Designing a minibinder against a Selenomonadaceae thioesterase

The site on this Selenomonadaceae thioesterase posed a problem of mixed chemistry. Its strands, helices and loops presented nonpolar side chains alongside charged and polar groups. A binder gains by shielding the first kind from water, but it must replace the hydrogen bonds that the second kind lose on burial.

Target sequence: MPIRVEHRVNFYDTDAMEVVHHANYIRWFEIGRVAYLRRIGITLGALMEAGYVFPITKVGAQFHAPGHFDDDLVIETTATALTRAKMAFSYRILNAAKTVLVTGFSENVFTLRETGHITRLPKAFYEPLEAAMIAEKEGRDIGL

Starting minibinder, 66 residues: GIRATYDEDKNELVIEFSFDFDDDDPDARVPFISVVFEFHVSGDHIMVEVRLGNRVYRFRFKRRRR

This is the structural model for those sequences.
């Protein structure tokens, strides 16, 4: 089951024709990714306090239909791959009519905050992520 | 470096940060750099600007309309 986040398009998210600026969808992928981690009990703040950051190494987006000012969107996020050093996600953004506006993906790596070295997550962070991906493959809800 | 590709048939944009690393390379590094994306649609073109710290990369692609 993907993690779902509701998001309403604000006027500042749109151009003069009230169409969503494409870059906003990539920002909204981040909202979904953060919600995914939070559902599992892992916050970005906790990772940063432990000395880890989670930069993007690859991001892609396919734009199927435009979004507009004042649309009620749903951001759906699923984890698609996990190693101790990497995690990958897929995304869908739908409007209230259930039209898929954008699909996408990201690849992220775990790095040491101070040095930028790619690193392996400690078990305390890695094991909940692994359990969530097993639960998804088995058709169970993730998180608490 | 940075690579951006656009597939006109799929209307798909992919941006990859090329750090020349292998998943199996324990010495690979990915620097922490703020990344800002900006997209502009002008007629049948998409212009993508990617800001990595103080560097700016600009890409221009032809867009298929459906």
């Amino acid at each position: 089951m993907p993690i779902r986040v509701e998001h309403r398009v604000n006027f500042y998210d749109t151009d003069a024709m009230e169409v969503v600026h494409h870059a906003n969808y990539i920002r909204w992928f981040e909202i979904g990714r953060v919600a995914y981690l939070r559902r599992i009990g892992i916050t970005l703040g906790a990772l940063m306090e432990a000395g880890y950051v989670f930069p993007i190494t690859k991001v892609g987006a396919q734009f199927h239909a435009p979004g507009h000012f004042d649309d009620d969107l749903v951001i759906e996020t699923t984890a698609t791959a996990l190693t101790r050093a990497k995690m990958a996600f897929s995304y869908r953004i739908l409007n209230a009519a259930k039209t898929v506006l954008v699909t996408g993906f990201s690849e992220n790596v775990f790095t040491l905050r101070e040095t930028g070295h790619i690193t392996r997550l400690p078990k305390a962070f890695y094991e909940p992520l692994e359990a969530a991906m097993i639960a998804e493959k088995e058709g169970r809800d993730i998180g608490l | 470096g940075i690579r951006a590709t656009y597939d006109e048939d799929k209307n798909e944009l992919v941006i990859e940060f090329s750090f020349d690393f292998d998943d199996d390379d324990p010495d690979a590094r990915v620097p922490f750099i703020s990344v800002v994306f900006e997209f502009h649609v002008s007629g049948d073109h998409i212009m993508v600007e990617v800001r990595l710290g103080n560097r700016v990369y600009r890409f221009r692609f032809k867009r298929r309309r459906r």

All structures and binding outcomes here were computed rather than measured. The starting design, which could not be placed reliably on the target, served as the first lead, and each candidate was made from the current lead. Mutations always refer to the binder.

1. The first candidate carried E12Q, in the binder's second strand, where E12 had no assignable contacts. Against the current lead, the E12Q variant lost on predicted affinity. It too lacked a reliable placement, so the structures did not explain why exchanging an acid for its amide was unfavorable.

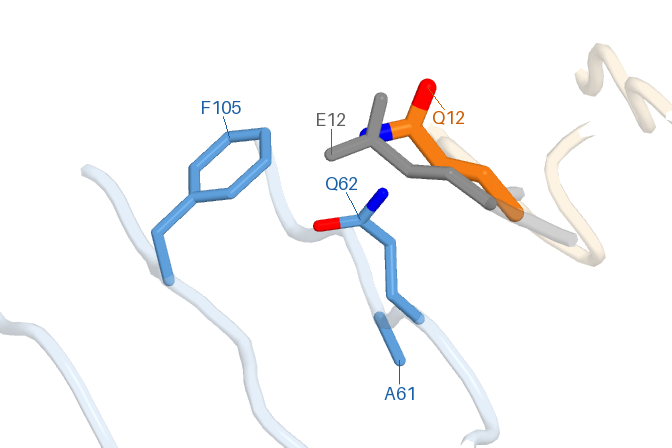
E12Q is shown near target A61, Q62 and F105, with the old side chain gray, the new one orange and target residues blue. In every panel, a dashed line is a polar contact in that particular model; the description keeps to bonds found in a majority of the models.

2. F39I replaced an aromatic ring in the third strand, likewise without known contacts, with a smaller branched side chain. Its computed effect on binding was highly favorable, and this candidate became the current lead. The binder now had a defined position, with I39 resting against H22 and A23 on a target helix. Isoleucine suits strands, and it probably fitted where the ring had been too bulky.

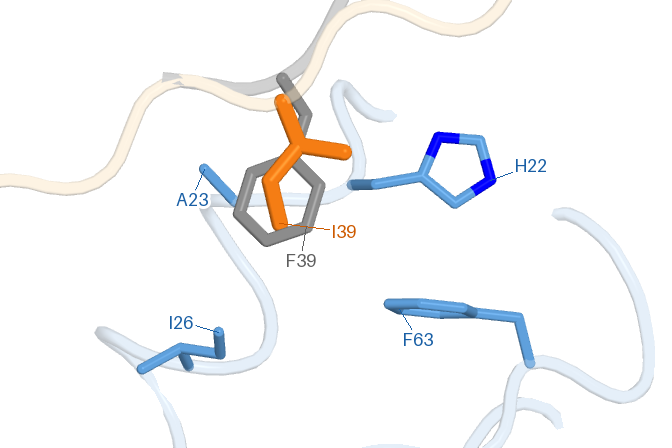
F39I is shown with target H22, A23, I26 and F63.

3. F19D/I39A changed a loop residue that lay against target T57, along with the isoleucine contacting target H22 and A23. With these mutations, affinity for the target was predicted to decrease. D19 only grazed target I118, A39 retained target A23 alone, and binder V41 lost its contact with target H22. Reduced nonpolar contact was the likely cost, though the share due to each mutation was unknown.

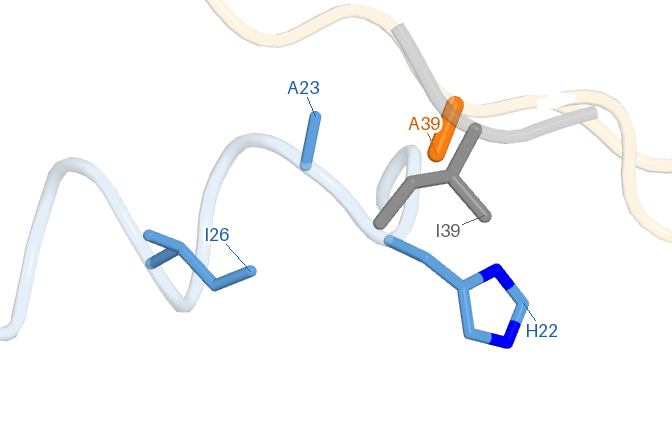
I39A is shown with target H22, A23 and I26.

4. E12D shortened the glutamate lying against target Q62 by one methylene group while keeping its charge. The mutation was expected to weaken the complex greatly. The binder no longer had a dependable placement. Aspartate reaches less far and favors strands less than glutamate does, either of which may have mattered.

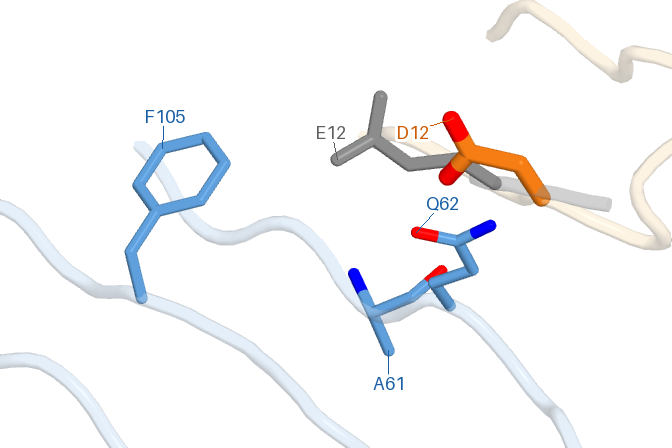
E12D is shown with target A61, Q62 and F105.

5. L13E/F21N made two nonpolar residues polar. L13, in the second strand, had formed a backbone hydrogen bond with target A61, and loop residue F21 had contacted target I118. Against the current lead, the variant lost heavily on modelled affinity. No trustworthy binding geometry emerged. Glutamate can make the same backbone bond, which suggested that burying its charge, losing the ring at position 21, or both caused the loss.

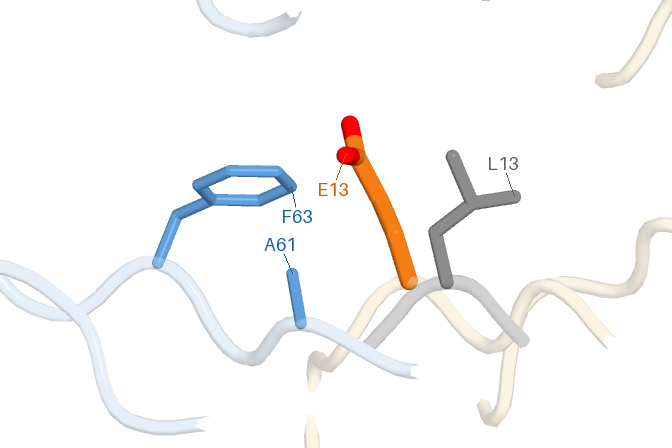
L13E is shown with target A61 and F63, with the variant overlaid on the earlier design's pose.

6. I15E/F21S altered a second-strand residue whose backbone paired with target V59, together with the phenylalanine beside target I118. The predicted effect on binding was strongly unfavorable. The binder's position became uncertain, plausibly because a charge was poorly accommodated near target V59. However, this candidate and the previous one both removed F21, so neither isolated its strand mutation.

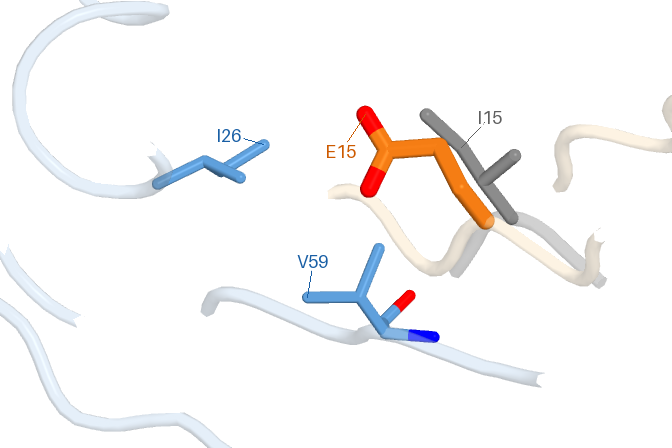
I15E is shown with target I26 and V59, with the variant overlaid on the earlier design's pose.

7. V14W/F32V enlarged a second-strand valine that sat against target K58 and F105, and shrank a loop residue that brushed target V53. With this pair, affinity was expected to fall sharply. No reliable complex was obtained. Tryptophan may have crowded the space that valine had filled, although F32V could also have contributed.

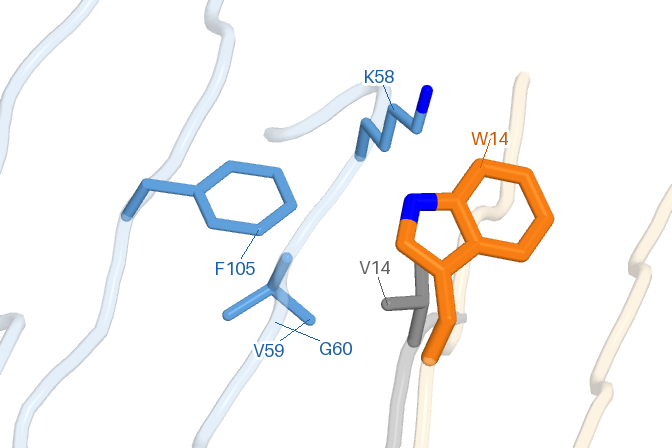
V14W is shown with target K58, V59, G60 and F105, with the variant overlaid on the earlier design's pose.

8. E12R reversed the charge of the strand residue beside target Q62. It was predicted to weaken the complex. R12 still lay against that glutamine, so the contacts offered no clear explanation. Neither neutralizing nor reversing this charge had helped, which suggested that it was not simply a liability.

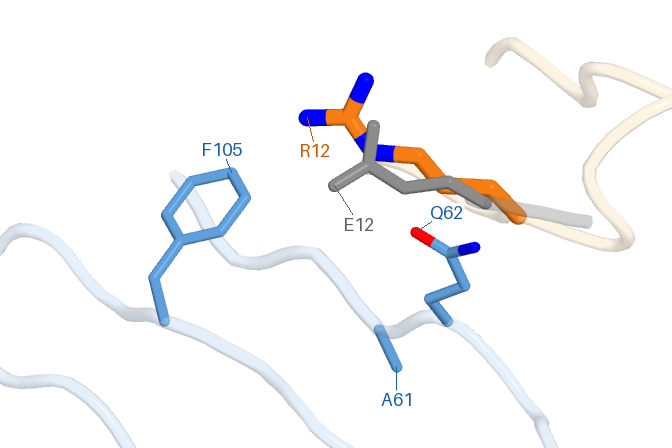
E12R is shown with target A61, Q62 and F105.

9. E12F/E16D changed two second-strand glutamates that had touched target Q62 and K58, respectively. The variant won on predicted affinity and became the current lead. F12 spread across target G60, A61, Q62 and F105, while D16 kept the contact with target K58 and added a salt bridge to it. Binder N11 gained contact with target F63, and binder S18 and A28 gained backbone hydrogen bonds to target T57 and I118, although binder F19 lost its contact with T57. The ring probably covered surface left open by the target's glycine, but the two mutations were not tested separately.

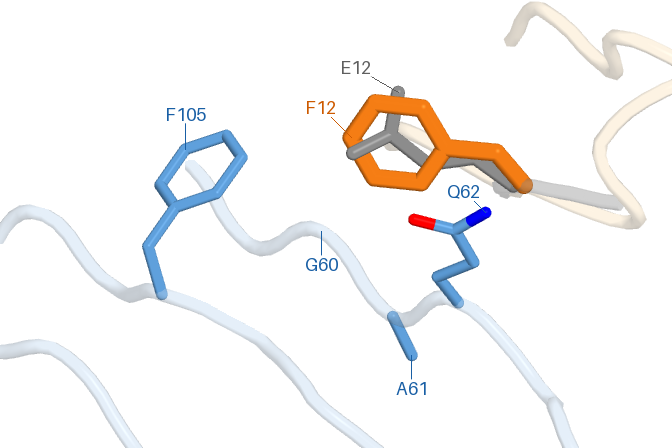
E12F is shown with target G60, A61, Q62 and F105.

10. I15W put a large aromatic group on the strand residue whose backbone bonded to target V59. Its modelled effect on binding was severely unfavorable. The binder could no longer be positioned with confidence. Being nonpolar was evidently insufficient here, and the earlier glutamate result was also consistent with a need for a compact, uncharged side chain.

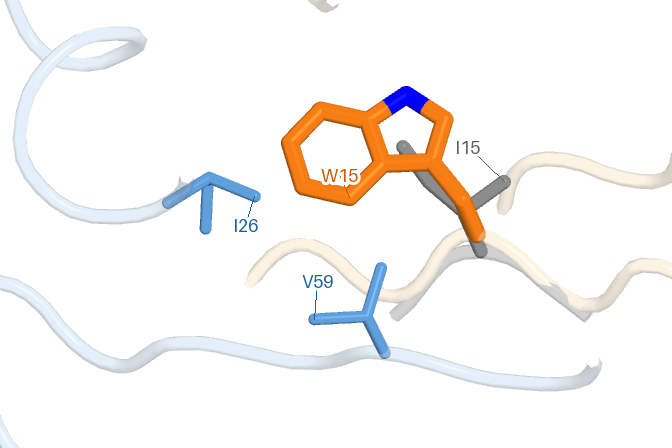
I15W is shown with target I26 and V59.

11. F32Y/I33Y placed tyrosines at adjacent loop positions, where F32 had rested on target P55 and I33 had just reached it. With these mutations, predicted affinity stayed about the same, and the current lead was kept. Y32 retained the proline contact and hydrogen-bonded to the backbone of target I56, while Y33 met target V53. Binder S18 lost its backbone bond to target T57, so gains and losses may have cancelled.

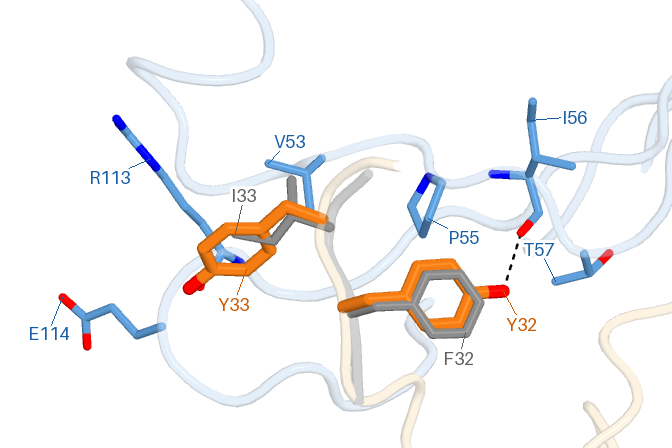
F32Y/I33Y is shown with target residues including V53, P55, I56 and T57.

12. F17L/R63Y changed two loop residues. F17 had contacted target I56 and T57 and paired with the backbone of T57, whereas R63 had no consistent partner. The pair was expected to strengthen the complex, and it was carried forward in the current lead. L17 preserved those interactions, and Y63 lightly touched target H22. Leucine may have fitted more easily, but such similar contacts did not establish which mutation helped.

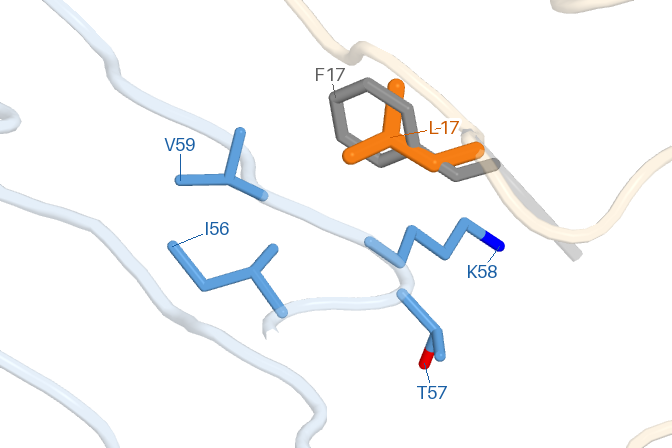
F17L is shown with target I56, T57, K58 and V59.

13. F32W enlarged a loop ring that now only skimmed target P55 and I56. Against the current lead, the variant roughly tied on computed affinity and was not adopted. W32 made a hydrogen bond to the backbone of target I56. Such a bond replaces bonds to water, which could explain the lack of a net gain.

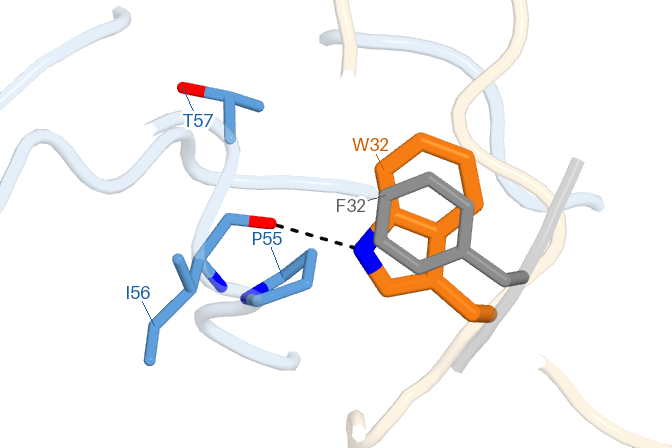
F32W is shown with target P55, I56 and T57.

14. S18I/V36R changed the loop serine whose backbone bonded to target T57, and a third-strand valine with no persistent target contact. The predicted effect on binding was very unfavorable. No dependable arrangement of the two proteins remained. Arginine might have disturbed the binder's own sheet, or isoleucine might have strained the loop.

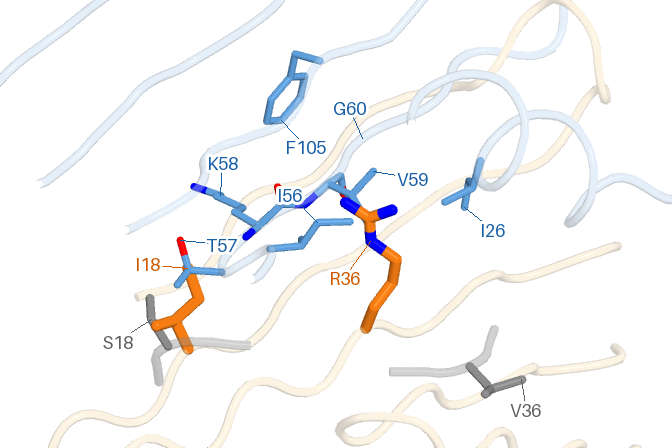
S18I/V36R is shown with target residues including I26, T57, K58 and V59, with the variant overlaid on the earlier design's pose.

15. S18I/F32W changed the same serine, paired with target T57, and the ring lying loosely by target P55 and I56. With this combination, affinity was predicted to decrease. I18 kept the backbone bond and also pressed against target T57, W32 met target V53 and P55, and binder V30 gained contact with target V109. Since F32W alone had been neutral, S18I was the likelier cause, perhaps because its branching restricted the loop. Added contacts did not guarantee a better prediction.

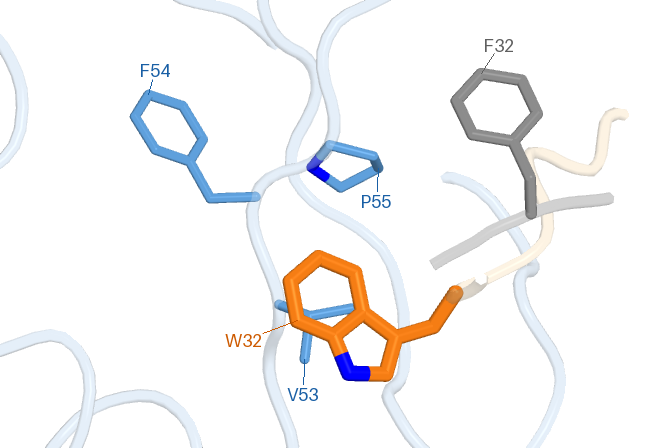
F32W is shown with target V53, F54 and P55, with the old binder overlaid on the new pose.

16. D23A/F32W combined the same ring change near target P55 and I56 with removal of a loop charge. D23 had formed a salt bridge with target K86 while lying close to the like-charged target E107. The pair was expected to leave the strength of the complex essentially unchanged, and the current lead stayed. A23 grazed target I118, and W32 bonded to the backbone of target I56. Binder S18 and I33 gained contacts with target T57 and V53, while binder F21 lost its contact with T57. Removing an attraction and a repulsion together may have balanced out.

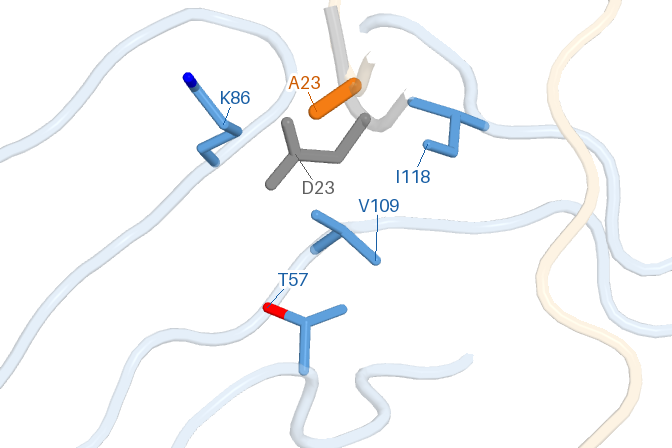
D23A is shown with target T57, K86, V109 and I118.

17. I2V/K10R made two conservative loop changes. I2 had no regular target contact, and K10 bonded through its backbone to target Q62. The variant was about level with the current lead on predicted affinity and was set aside. V2 also lacked a partner, and R10 kept the bond, presumably because it did not involve the side chain.

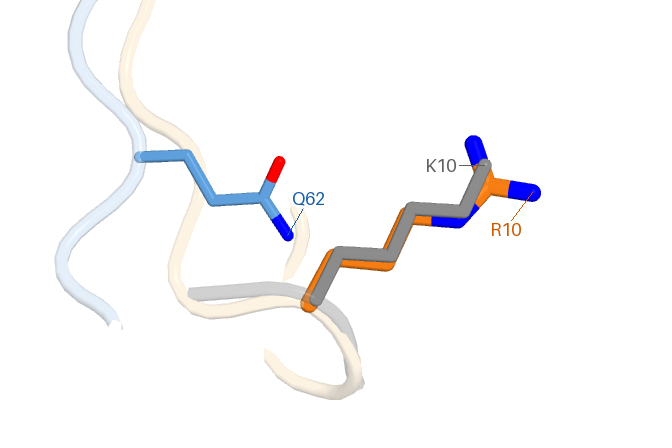
K10R is shown with target Q62.

18. T5S removed a methyl group from a first-strand residue that had no lasting contact with the target. Its computed effect on binding was about neutral, so the current lead was retained. S5 did not engage the target either, which probably explained the tolerance.

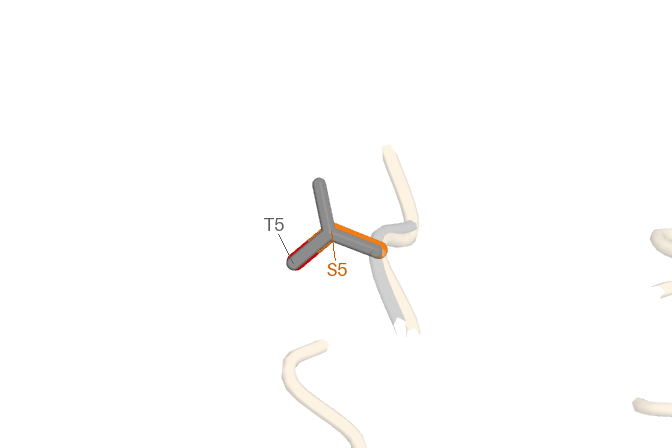
T5S is shown with no target residue near enough to be drawn.

19. L17I/A28Y changed two loop residues. L17 had lain against target I56 and T57 with a backbone bond to the latter, and A28 had paired with the backbone of target I118. With these mutations, affinity was expected to drop. I17 kept its interactions with target T57 but lost I56, and Y28 had no stable target contact. Altered branching at position 17 or a loop displaced by tyrosine could each have been responsible.

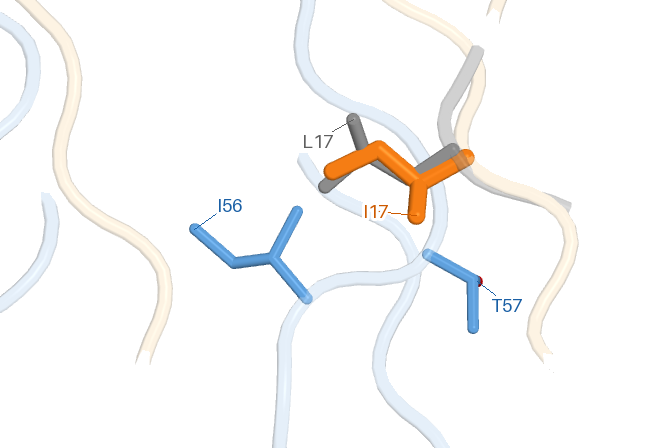
L17I is shown with target I56 and T57.

The best design overall was candidate 12, carrying E12F/E16D/F17L/F39I/R63Y. It was predicted to bind far better than the starting design, with a confidently modelled interface.

Final sequence: GIRATYDEDKNFLVIDLSFDFDDDDPDARVPFISVVFEIHVSGDHIMVEVRLGNRVYRFRFKYRRR

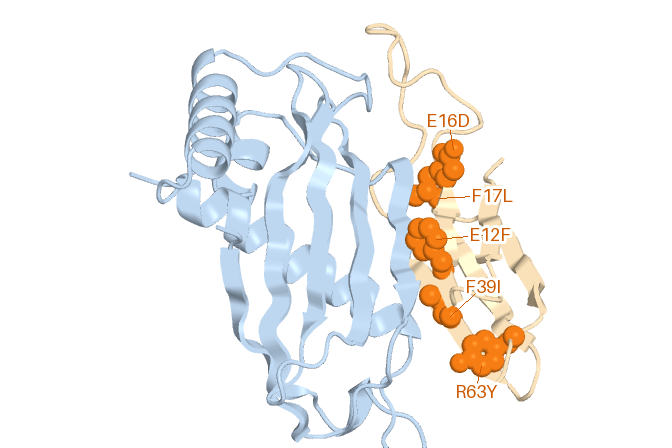
The final complex is shown with the target pale blue, the binder pale orange and side chains that differ from the start as orange spheres.

The predictions favored a binder whose residues 11 to 18 paired backbone to backbone with the target strand from T57 to F63. Along this stretch they favored moderately sized nonpolar side chains at L13, V14 and I15, an aromatic F12 together with an acidic D16 beside target K58, leucine at 17 and a small serine at 18. Several of these preferences rested on paired mutations.

The clearest single gain came from isoleucine at binder position 39, which joined F37 and V41 in covering the target helix at H22, A23 and I26. Binder residues 27 to 30 held the target loop from T115 to I118, largely through backbone hydrogen bonds, with a small alanine at 28. Binder D23 and D24 formed salt bridges with target K86, although D23 appeared dispensable.

The predictions argued against aspartate or arginine at binder position 12 and tryptophan at 15. Less directly, they also argued against acids at 13 or 15, bulk at 14, 18 or 28, arginine at 36, and stripping nonpolar surface from 19, 21 or 39. Extra hydrogen bonds from position 32 and conservative changes near the binder's N-terminus brought no predicted benefit.